# Designing a minibinder for a Thiothrix DUF7659 protein

The target is a DUF7659 family protein from Thiothrix, possibly just one domain of it. The binding site combines several helices with short strands and loops, offering aromatic, small polar and charged side chains.

Target sequence: MKSRTEYHESGITAILDKYGAFFAFSQGQYNRNAKTGVEYTSFGSGLLVPKPHAEAVAAELVENSTNAVKQDINENGITAIIKRELSNHEYGYTRDIADTLSVLEPYGVTAQQVQAIADSMDWSDY

The starting binder has 63 residues and three helices: MEAKEYLNKELLYLMKKVLGMSEEEAEEYFEEGFKEMKKILPTITLEEFRDLALIFLIYLAKQ

Co-folded model of the target and the binder:
């Protein structure tokens, strides 16, 4: 079963390459990637985007995220996704659904739905 | 989270772990980041911005 982020990664890479955006965390990284004569704006967390393309990059990243969620649901179904995130976010150890709810915010799940599925699973090895 | 906050539990964890921020720093940084993003893309919702931030922090943590 693919991770949640695997549905996003190729689209992120394609969008950054299309518009000449890149991550840089040092002056050296910036100098290696920046094109002469191009002004960049920061999207935070080290992401640099050519200023004329800022709106397009933001819009395409939002659309990529929306499509990634839809693809995940279509391929796996919501029950399997909830089980995946409970396991990935240490429910068996913590017995707390808070992290799972956080990462599934765009999936429209409820706390009751997540808790019911958590209660149905075998956590006896934890 | 008892009230609507800019951050959720996983975002706060990742901002502290990946970016080295205190809770106060993370809240301010995220709020300012959302304000700046709305200037770029006025139609962006807070939910959409939280999800983008989450995905980017996970992506960066893998680098």
């Amino acid at each position: 079963m693919k991770s949640r982020t695997e549905y996003h990664e190729s689209g992120i890479t394609a969008i950054l390459d299309k518009y000449g955006a890149f991550f840089a965390f040092s002056q050296g990284q910036y100098n290696r990637n920046a094109k002469t004569g191009v002004e960049y704006t920061s999207f935070g967390s080290g992401l640099l985007v050519p200023k004329p393309h800022a709106e397009a990059v933001a819009a395409e990243l939002v659309e990529n995220s929306t499509n990634a969620v839809k693809q995940d649901i279509n391929e796996n179904g919501i029950t399997a996704i909830i089980k995946r995130e409970l396991s990935n976010h240490e429910y068996g150890y913590t017995r707390d659904i808070a992290d799972t709810l956080s990462v599934l915010e765009p999936y429209g799940v409820t706390a009751q739905q997540v808790q019911a599925i958590a209660d149905s699973m075998d956590w006896s090895d934890y | 989270m008892e009230a609507k906050e800019y951050l959720n539990k996983e975002l706060l964890y990742l901002m502290k772990k990946v970016l080295g921020m205190s809770e106060e720093e993370a809240e301010e940084y995220f709020e300012e980041g959302f304000k700046e993003m709305k200037k770029i893309l006025p139609t962006i919702t807070l939910e959409e911005f939280r999800d983008l931030a989450l995905i980017f922090l996970i992506y960066l943590a893998k680098q």

All structures and outcomes here are computed, so every change in binding is a prediction rather than a measurement. Each design is compared with the parent sequence, the best so far.

## Design 1

Mutating binder Phe56 to Asn and Leu60 to Ile ranks far better, and both mutations enter the parent sequence. In helix 3, Phe56 lay against target Ile12, Leu47 and Leu61. Asn56 instead touches target Phe23 and hydrogen-bonds to Ser45, while Ile60 keeps the contacts with target Phe23 and Phe25. A small amide may suit the serine's hydroxyl, though neither mutation can take sole credit.

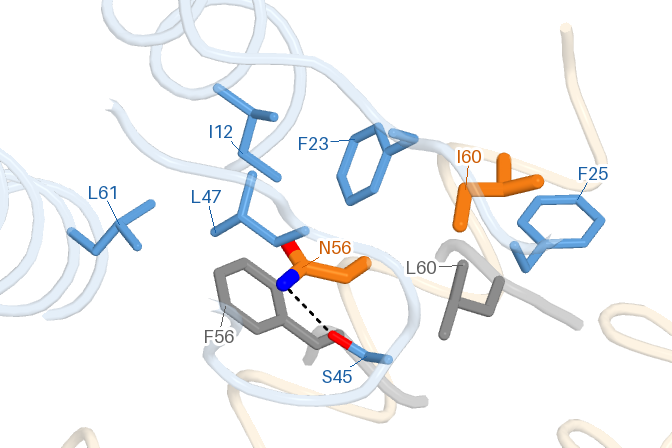
Phe56 to Asn and Leu60 to Ile near target Phe23, Phe25 and Ser45, with old side chains gray, new ones orange and target residues blue. Only one of the repeated predictions is pictured each time, with dashes for its possible hydrogen bonds; a bond that most other predictions lack is treated as absent in the text.

## Design 2

Binder Leu54 to Tyr ranks worse. The helix 3 leucine only grazed target Arg4, whereas tyrosine rests on target Val103. The added contact does not explain the decline, and leucine stays.

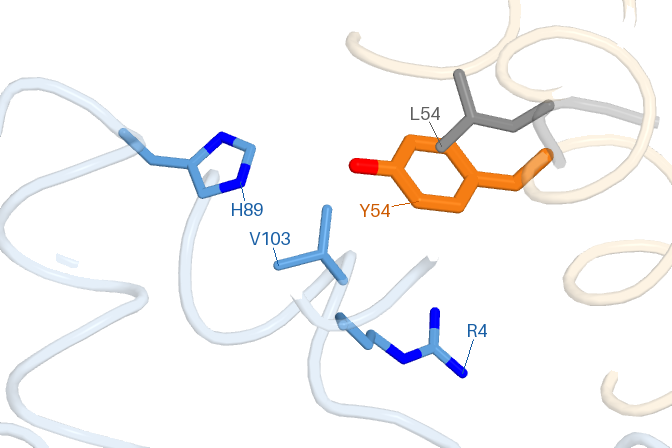
Leu54 to Tyr near target Arg4, His89 and Val103.

## Design 3

With binder Tyr59 to Trp and Lys62 to Met, the design ranks far worse. Tyr59 sat among target Glu9, Ile12, Thr13 and Phe23, hydrogen-bonding to Thr13, and Lys62 formed a salt bridge with Glu9. No reliable pose emerges for the mutant, but losing both the hydroxyl and the charge is a plausible cause.

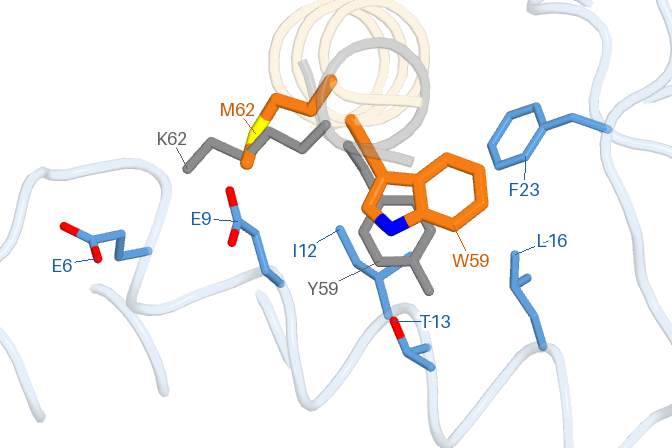
Tyr59 to Trp and Lys62 to Met near target Glu9, Thr13 and Phe23.

## Design 4

Changing binder Tyr29 to Asn and Ile55 to Gln ranks worse. In helix 2, Tyr29 covered target Gly44 and Ser45 and bonded to the Gly46 backbone; asparagine manages only a bond to the Ser45 backbone. Gln55 stays on target His8 and bonds to Thr5. These polar contacts may not repay the lost ring packing, and binder Asn56 also loses its hydrogen bond.

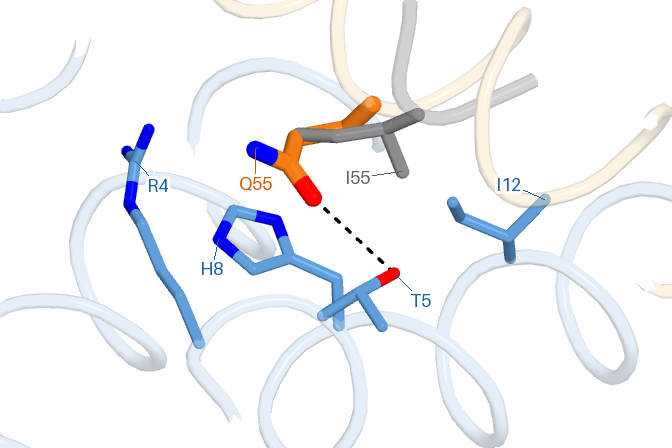
Ile55 to Gln near target Thr5 and His8.

## Design 5

Binder Glu10 to Asn together with Ile58 to Val ranks far worse. Glu10, in helix 1, hardly reached target His89, while Asn10 touches target Val103 and bonds to the Asp99 backbone. Val58 still meets target Thr5, but binder Phe49 leaves target Phe43. The contacts do not clearly account for so large a drop.

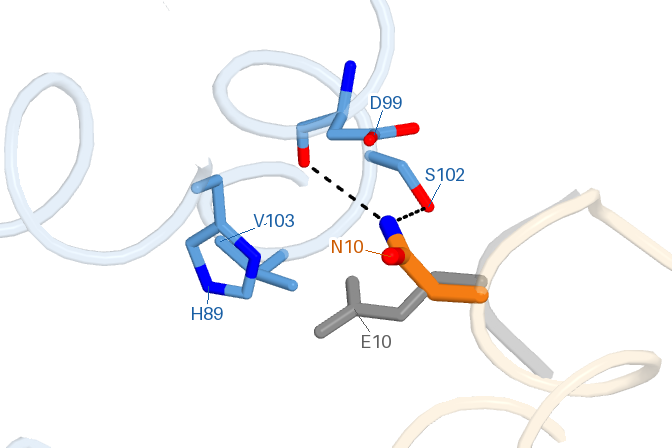
Glu10 to Asn near target His89, Asp99 and Val103, with the old binder laid onto the new pose.

## Design 6

The combination of binder Val18 to Ile and Asn56 to Phe ranks worse. Position 18 goes from brushing target Phe25 to no stable contact. Phe56 regains target Ile12, Leu47 and Leu61 but cannot hydrogen-bond to Ser45. This fits a preference for asparagine, although the second mutation clouds the comparison.

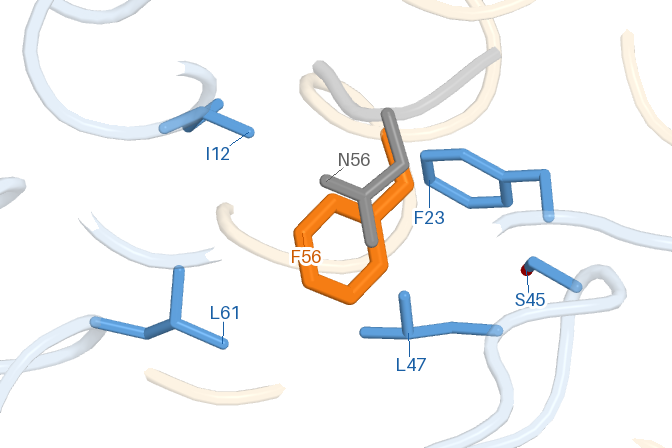
Asn56 to Phe among target Ile12, Phe23, Ser45, Leu47 and Leu61.

## Design 7

Replacing binder Leu41 and Tyr59 each with Phe ranks far worse, and the model cannot place the binder confidently. Leu41, in a loop, lightly touched target Ala58 and Val62. Phe59 lacks the hydroxyl that bonded to target Thr13, which may matter, but a bulky ring at 41 could also be responsible.

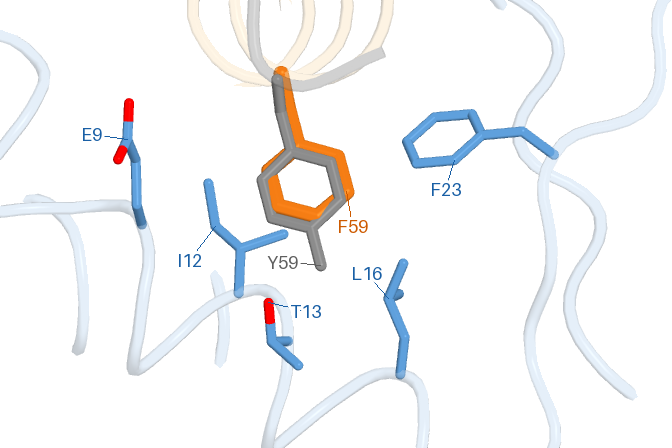
Tyr59 to Phe near target Glu9, Ile12, Thr13 and Phe23.

## Design 8

Binder Leu52 to Arg with Asn56 to Leu ranks far worse. Arg52 still lies against target Leu61, putting a charge beside a hydrophobic side chain. Leu56 touches target Ile12, Phe23 and Ser45 but, like phenylalanine, has no side-chain hydrogen bond to offer. Either change could be costly.

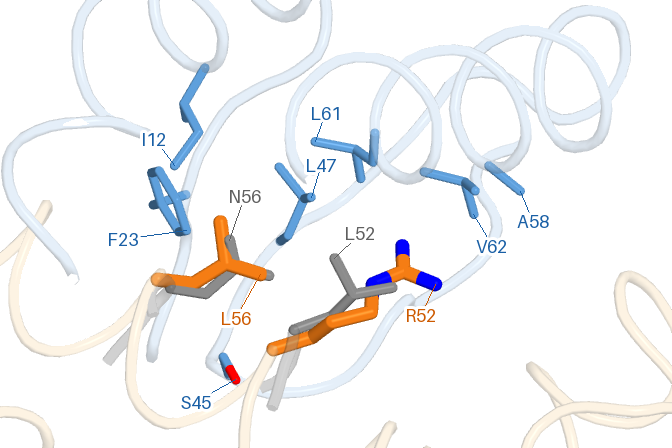
Leu52 to Arg and Asn56 to Leu near target Phe23, Ser45 and Leu61.

## Design 9

On its own, binder Ile40 to Val ranks better and joins the parent sequence. Both side chains contact target Phe43, Ala54 and Glu55, but binder Glu36 now reaches target Phe43 too. Removing a methyl group perhaps lets helix 2 settle more comfortably.

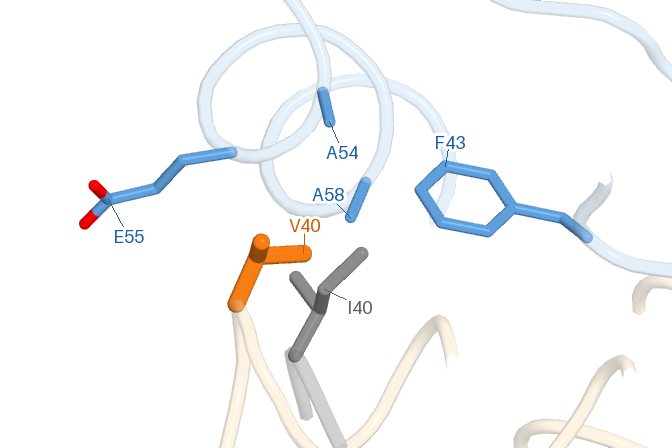
Ile40 to Val near target Phe43, Ala54 and Glu55.

## Design 10

Mutating binder Glu10 and Leu54 both to Tyr leaves the ranking about the same, so neither is kept. Both original residues barely met the target. Tyr10 now lies on target His89, Asp99 and Val103, and Tyr54 on target Arg4 and Val103. The extra packing brings no net predicted gain.

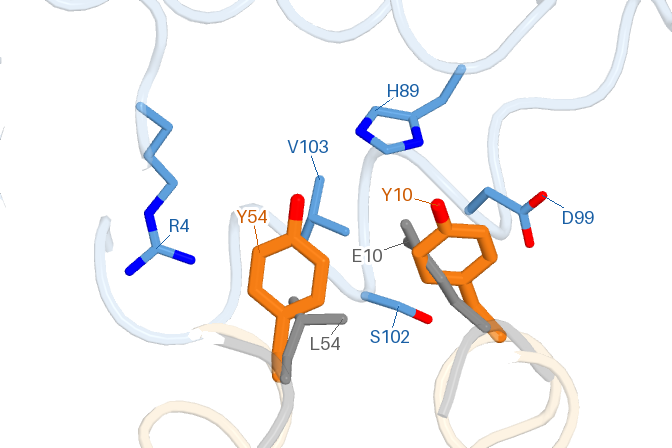
Glu10 to Tyr and Leu54 to Tyr near target Arg4, His89 and Val103.

## Design 11

Binder Gly33 to Tyr ranks far worse. Glycine just skimmed target Ser42, Phe43 and Gly44. Tyrosine presses on that strand, while binder Glu36 and Phe49 both lose target Phe43. The ring probably props helix 2 away from a surface that glycine lets it approach.

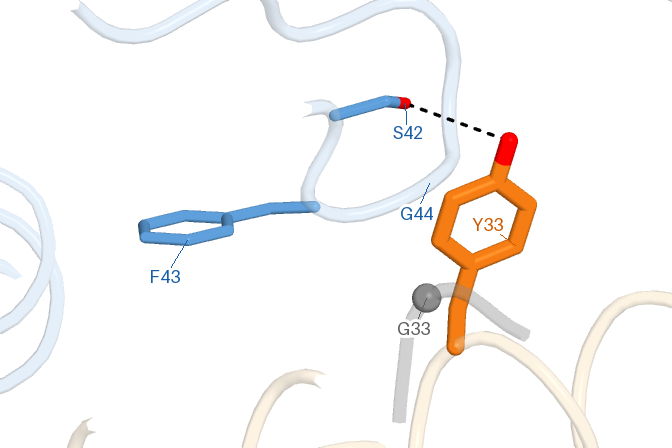
Gly33 to Tyr beside target Ser42, Phe43 and Gly44.

## Design 12

Swapping binder Ile60 for Arg ranks worse. Arginine keeps the contacts with target Phe23 and Phe25. Although it can interact favorably with aromatic rings, a compact hydrophobic side chain seems to suit this pair better.

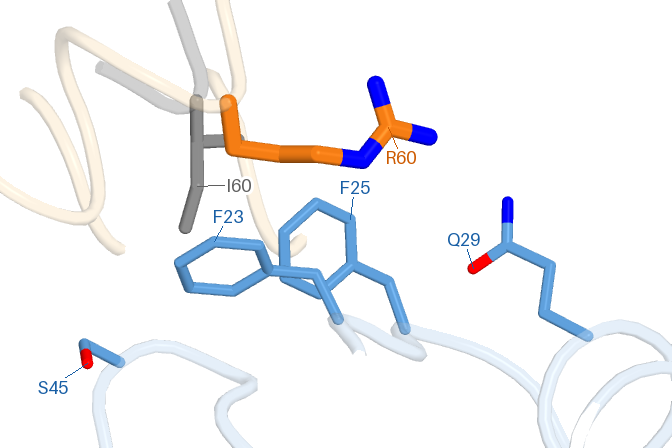
Ile60 to Arg beside target Phe23 and Phe25.

## Design 13

Pairing binder Gly33 to Tyr with Glu36 to Tyr ranks far worse. Tyr33 touches target Ser42 and Gly44, and position 36 trades target Phe43 for a hydrogen bond to Thr41. Binder Tyr29 loses its hold on target Ser45 and Gly46, again suggesting that bulk at 33 displaces its neighbors.

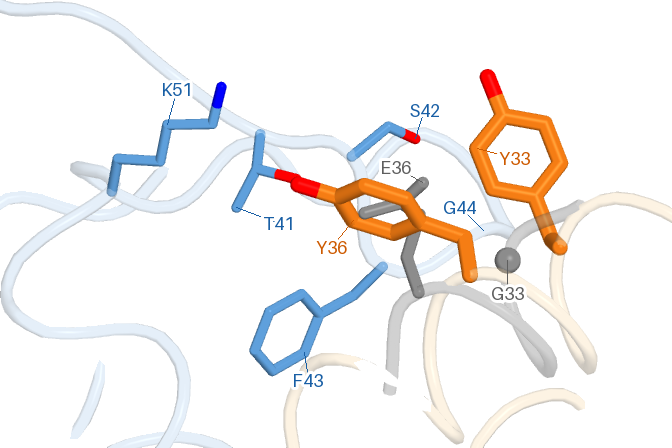
Gly33 to Tyr and Glu36 to Tyr along target Thr41 through Gly44.

## Design 14

With binder Ile60 to Ala and Lys62 to Glu, the result ranks worse. Alanine still touches target Phe23 and Phe25, with less surface to offer. Glu62 replaces the salt bridge to target Glu9 with a likely repulsion, and binder Asn56 loses its hydrogen bond. The separate costs are unknown.

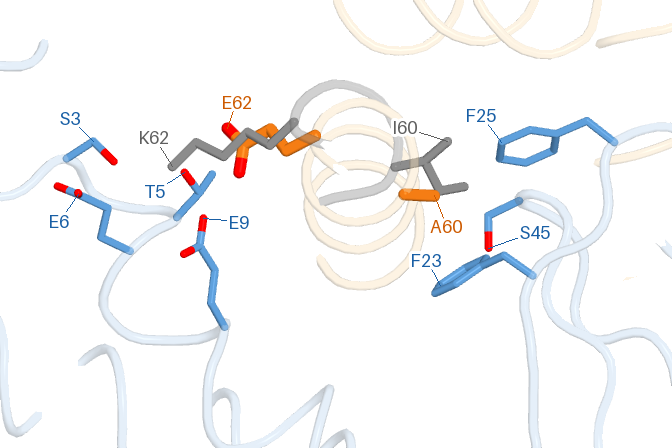
Ile60 to Ala and Lys62 to Glu near target Phe23, Phe25 and Glu9.

## Design 15

Binder Glu47 to Lys plus Arg50 to Ser ranks better, and both carry forward. Glu47, in helix 3, sat close to the similarly charged target Glu105. Lysine instead touches target Ser102 and hydrogen-bonds to its backbone. Position 50 has no lasting contact before or after. Relief of repulsion is a plausible benefit, even though binder Asp51 loses its salt bridge to target Arg4, but the mutations are not tested separately.

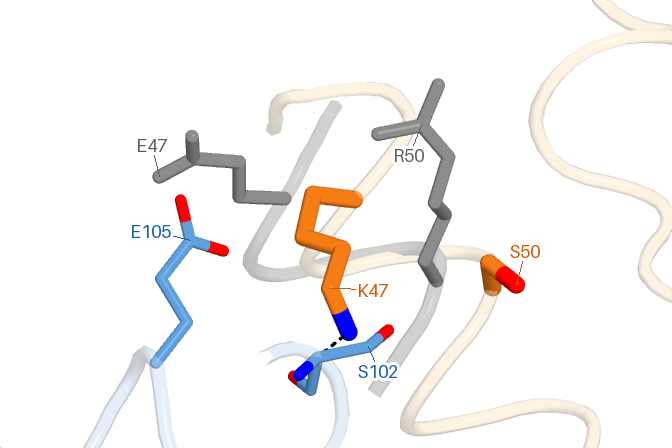
Glu47 to Lys and Arg50 to Ser near target Ser102 and Glu105.

## Design 16

Changing binder Val40 to Ile ranks far worse. Its partners remain target Phe43, Ala54 and Glu55, but binder Glu36 loses target Phe43 and binder Met37 loses target Ala58. Together with Design 9, this suggests that even one extra methyl group crowds the spot.

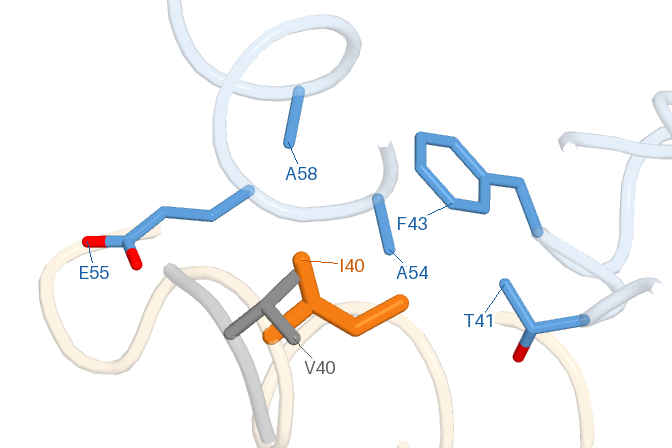
Val40 to Ile near target Phe43, Ala54 and Ala58.

## Design 17

Binder Phe49 to Trp alongside Leu52 to Phe ranks worse. Position 49, in helix 3, moves from target Phe43 to Gly44 and Ser45, and binder Tyr29 loses target Gly44. Phe52 retains target Leu61. The larger rings may disturb the existing fit.

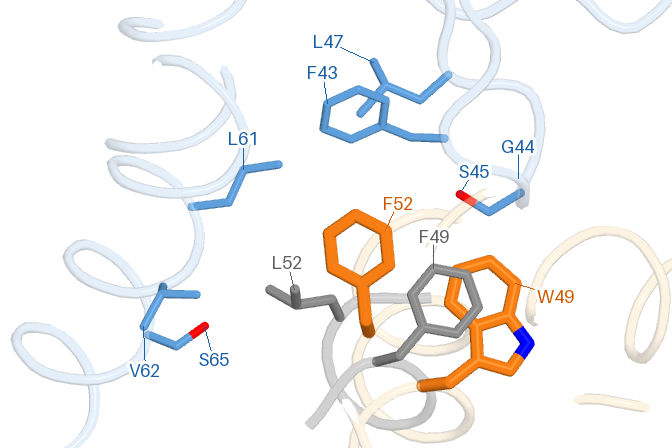
Phe49 to Trp and Leu52 to Phe near target Phe43, Gly44 and Leu61.

## What this target wants

Design 15 is the best overall and ranks far better than the start, with a confidently predicted interface. It carries Ile40 to Val, Glu47 to Lys, Arg50 to Ser, Phe56 to Asn and Leu60 to Ile.

Final sequence: MEAKEYLNKELLYLMKKVLGMSEEEAEEYFEEGFKEMKKVLPTITLKEFSDLALINLIYIAKQ

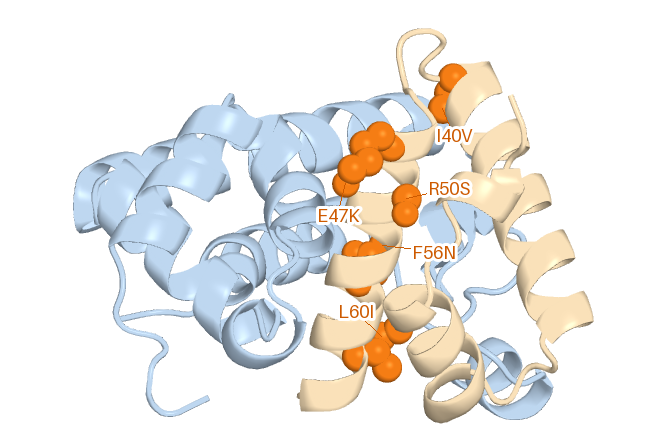
The final complex, with the target pale blue, the binder pale orange and side chains that differ from the start as orange spheres.

On binder helix 2, the predictions favor a close fit: glycine at 33 facing the target strand, and valine at 40 against target Phe43 and Ala54. Binder Tyr29 and Phe49 supply aromatic packing alongside.

On helix 3, they favor a small amide at 56 for target Ser45, tyrosine at 59 for target Thr13, and aliphatic side chains at 52 and 60 for target Leu61, Phe23 and Phe25. Lysines at 47 and 62 suit the acidic surroundings of target Glu105 and Glu9. Much of this helix 3 evidence comes from paired mutations, so individual preferences are less certain.

The predictions argue against added bulk at binder positions 33 and 40, arginine at 60, and acidic side chains facing the target's glutamates. Extra aromatic contact at 10 and 54 earns nothing here.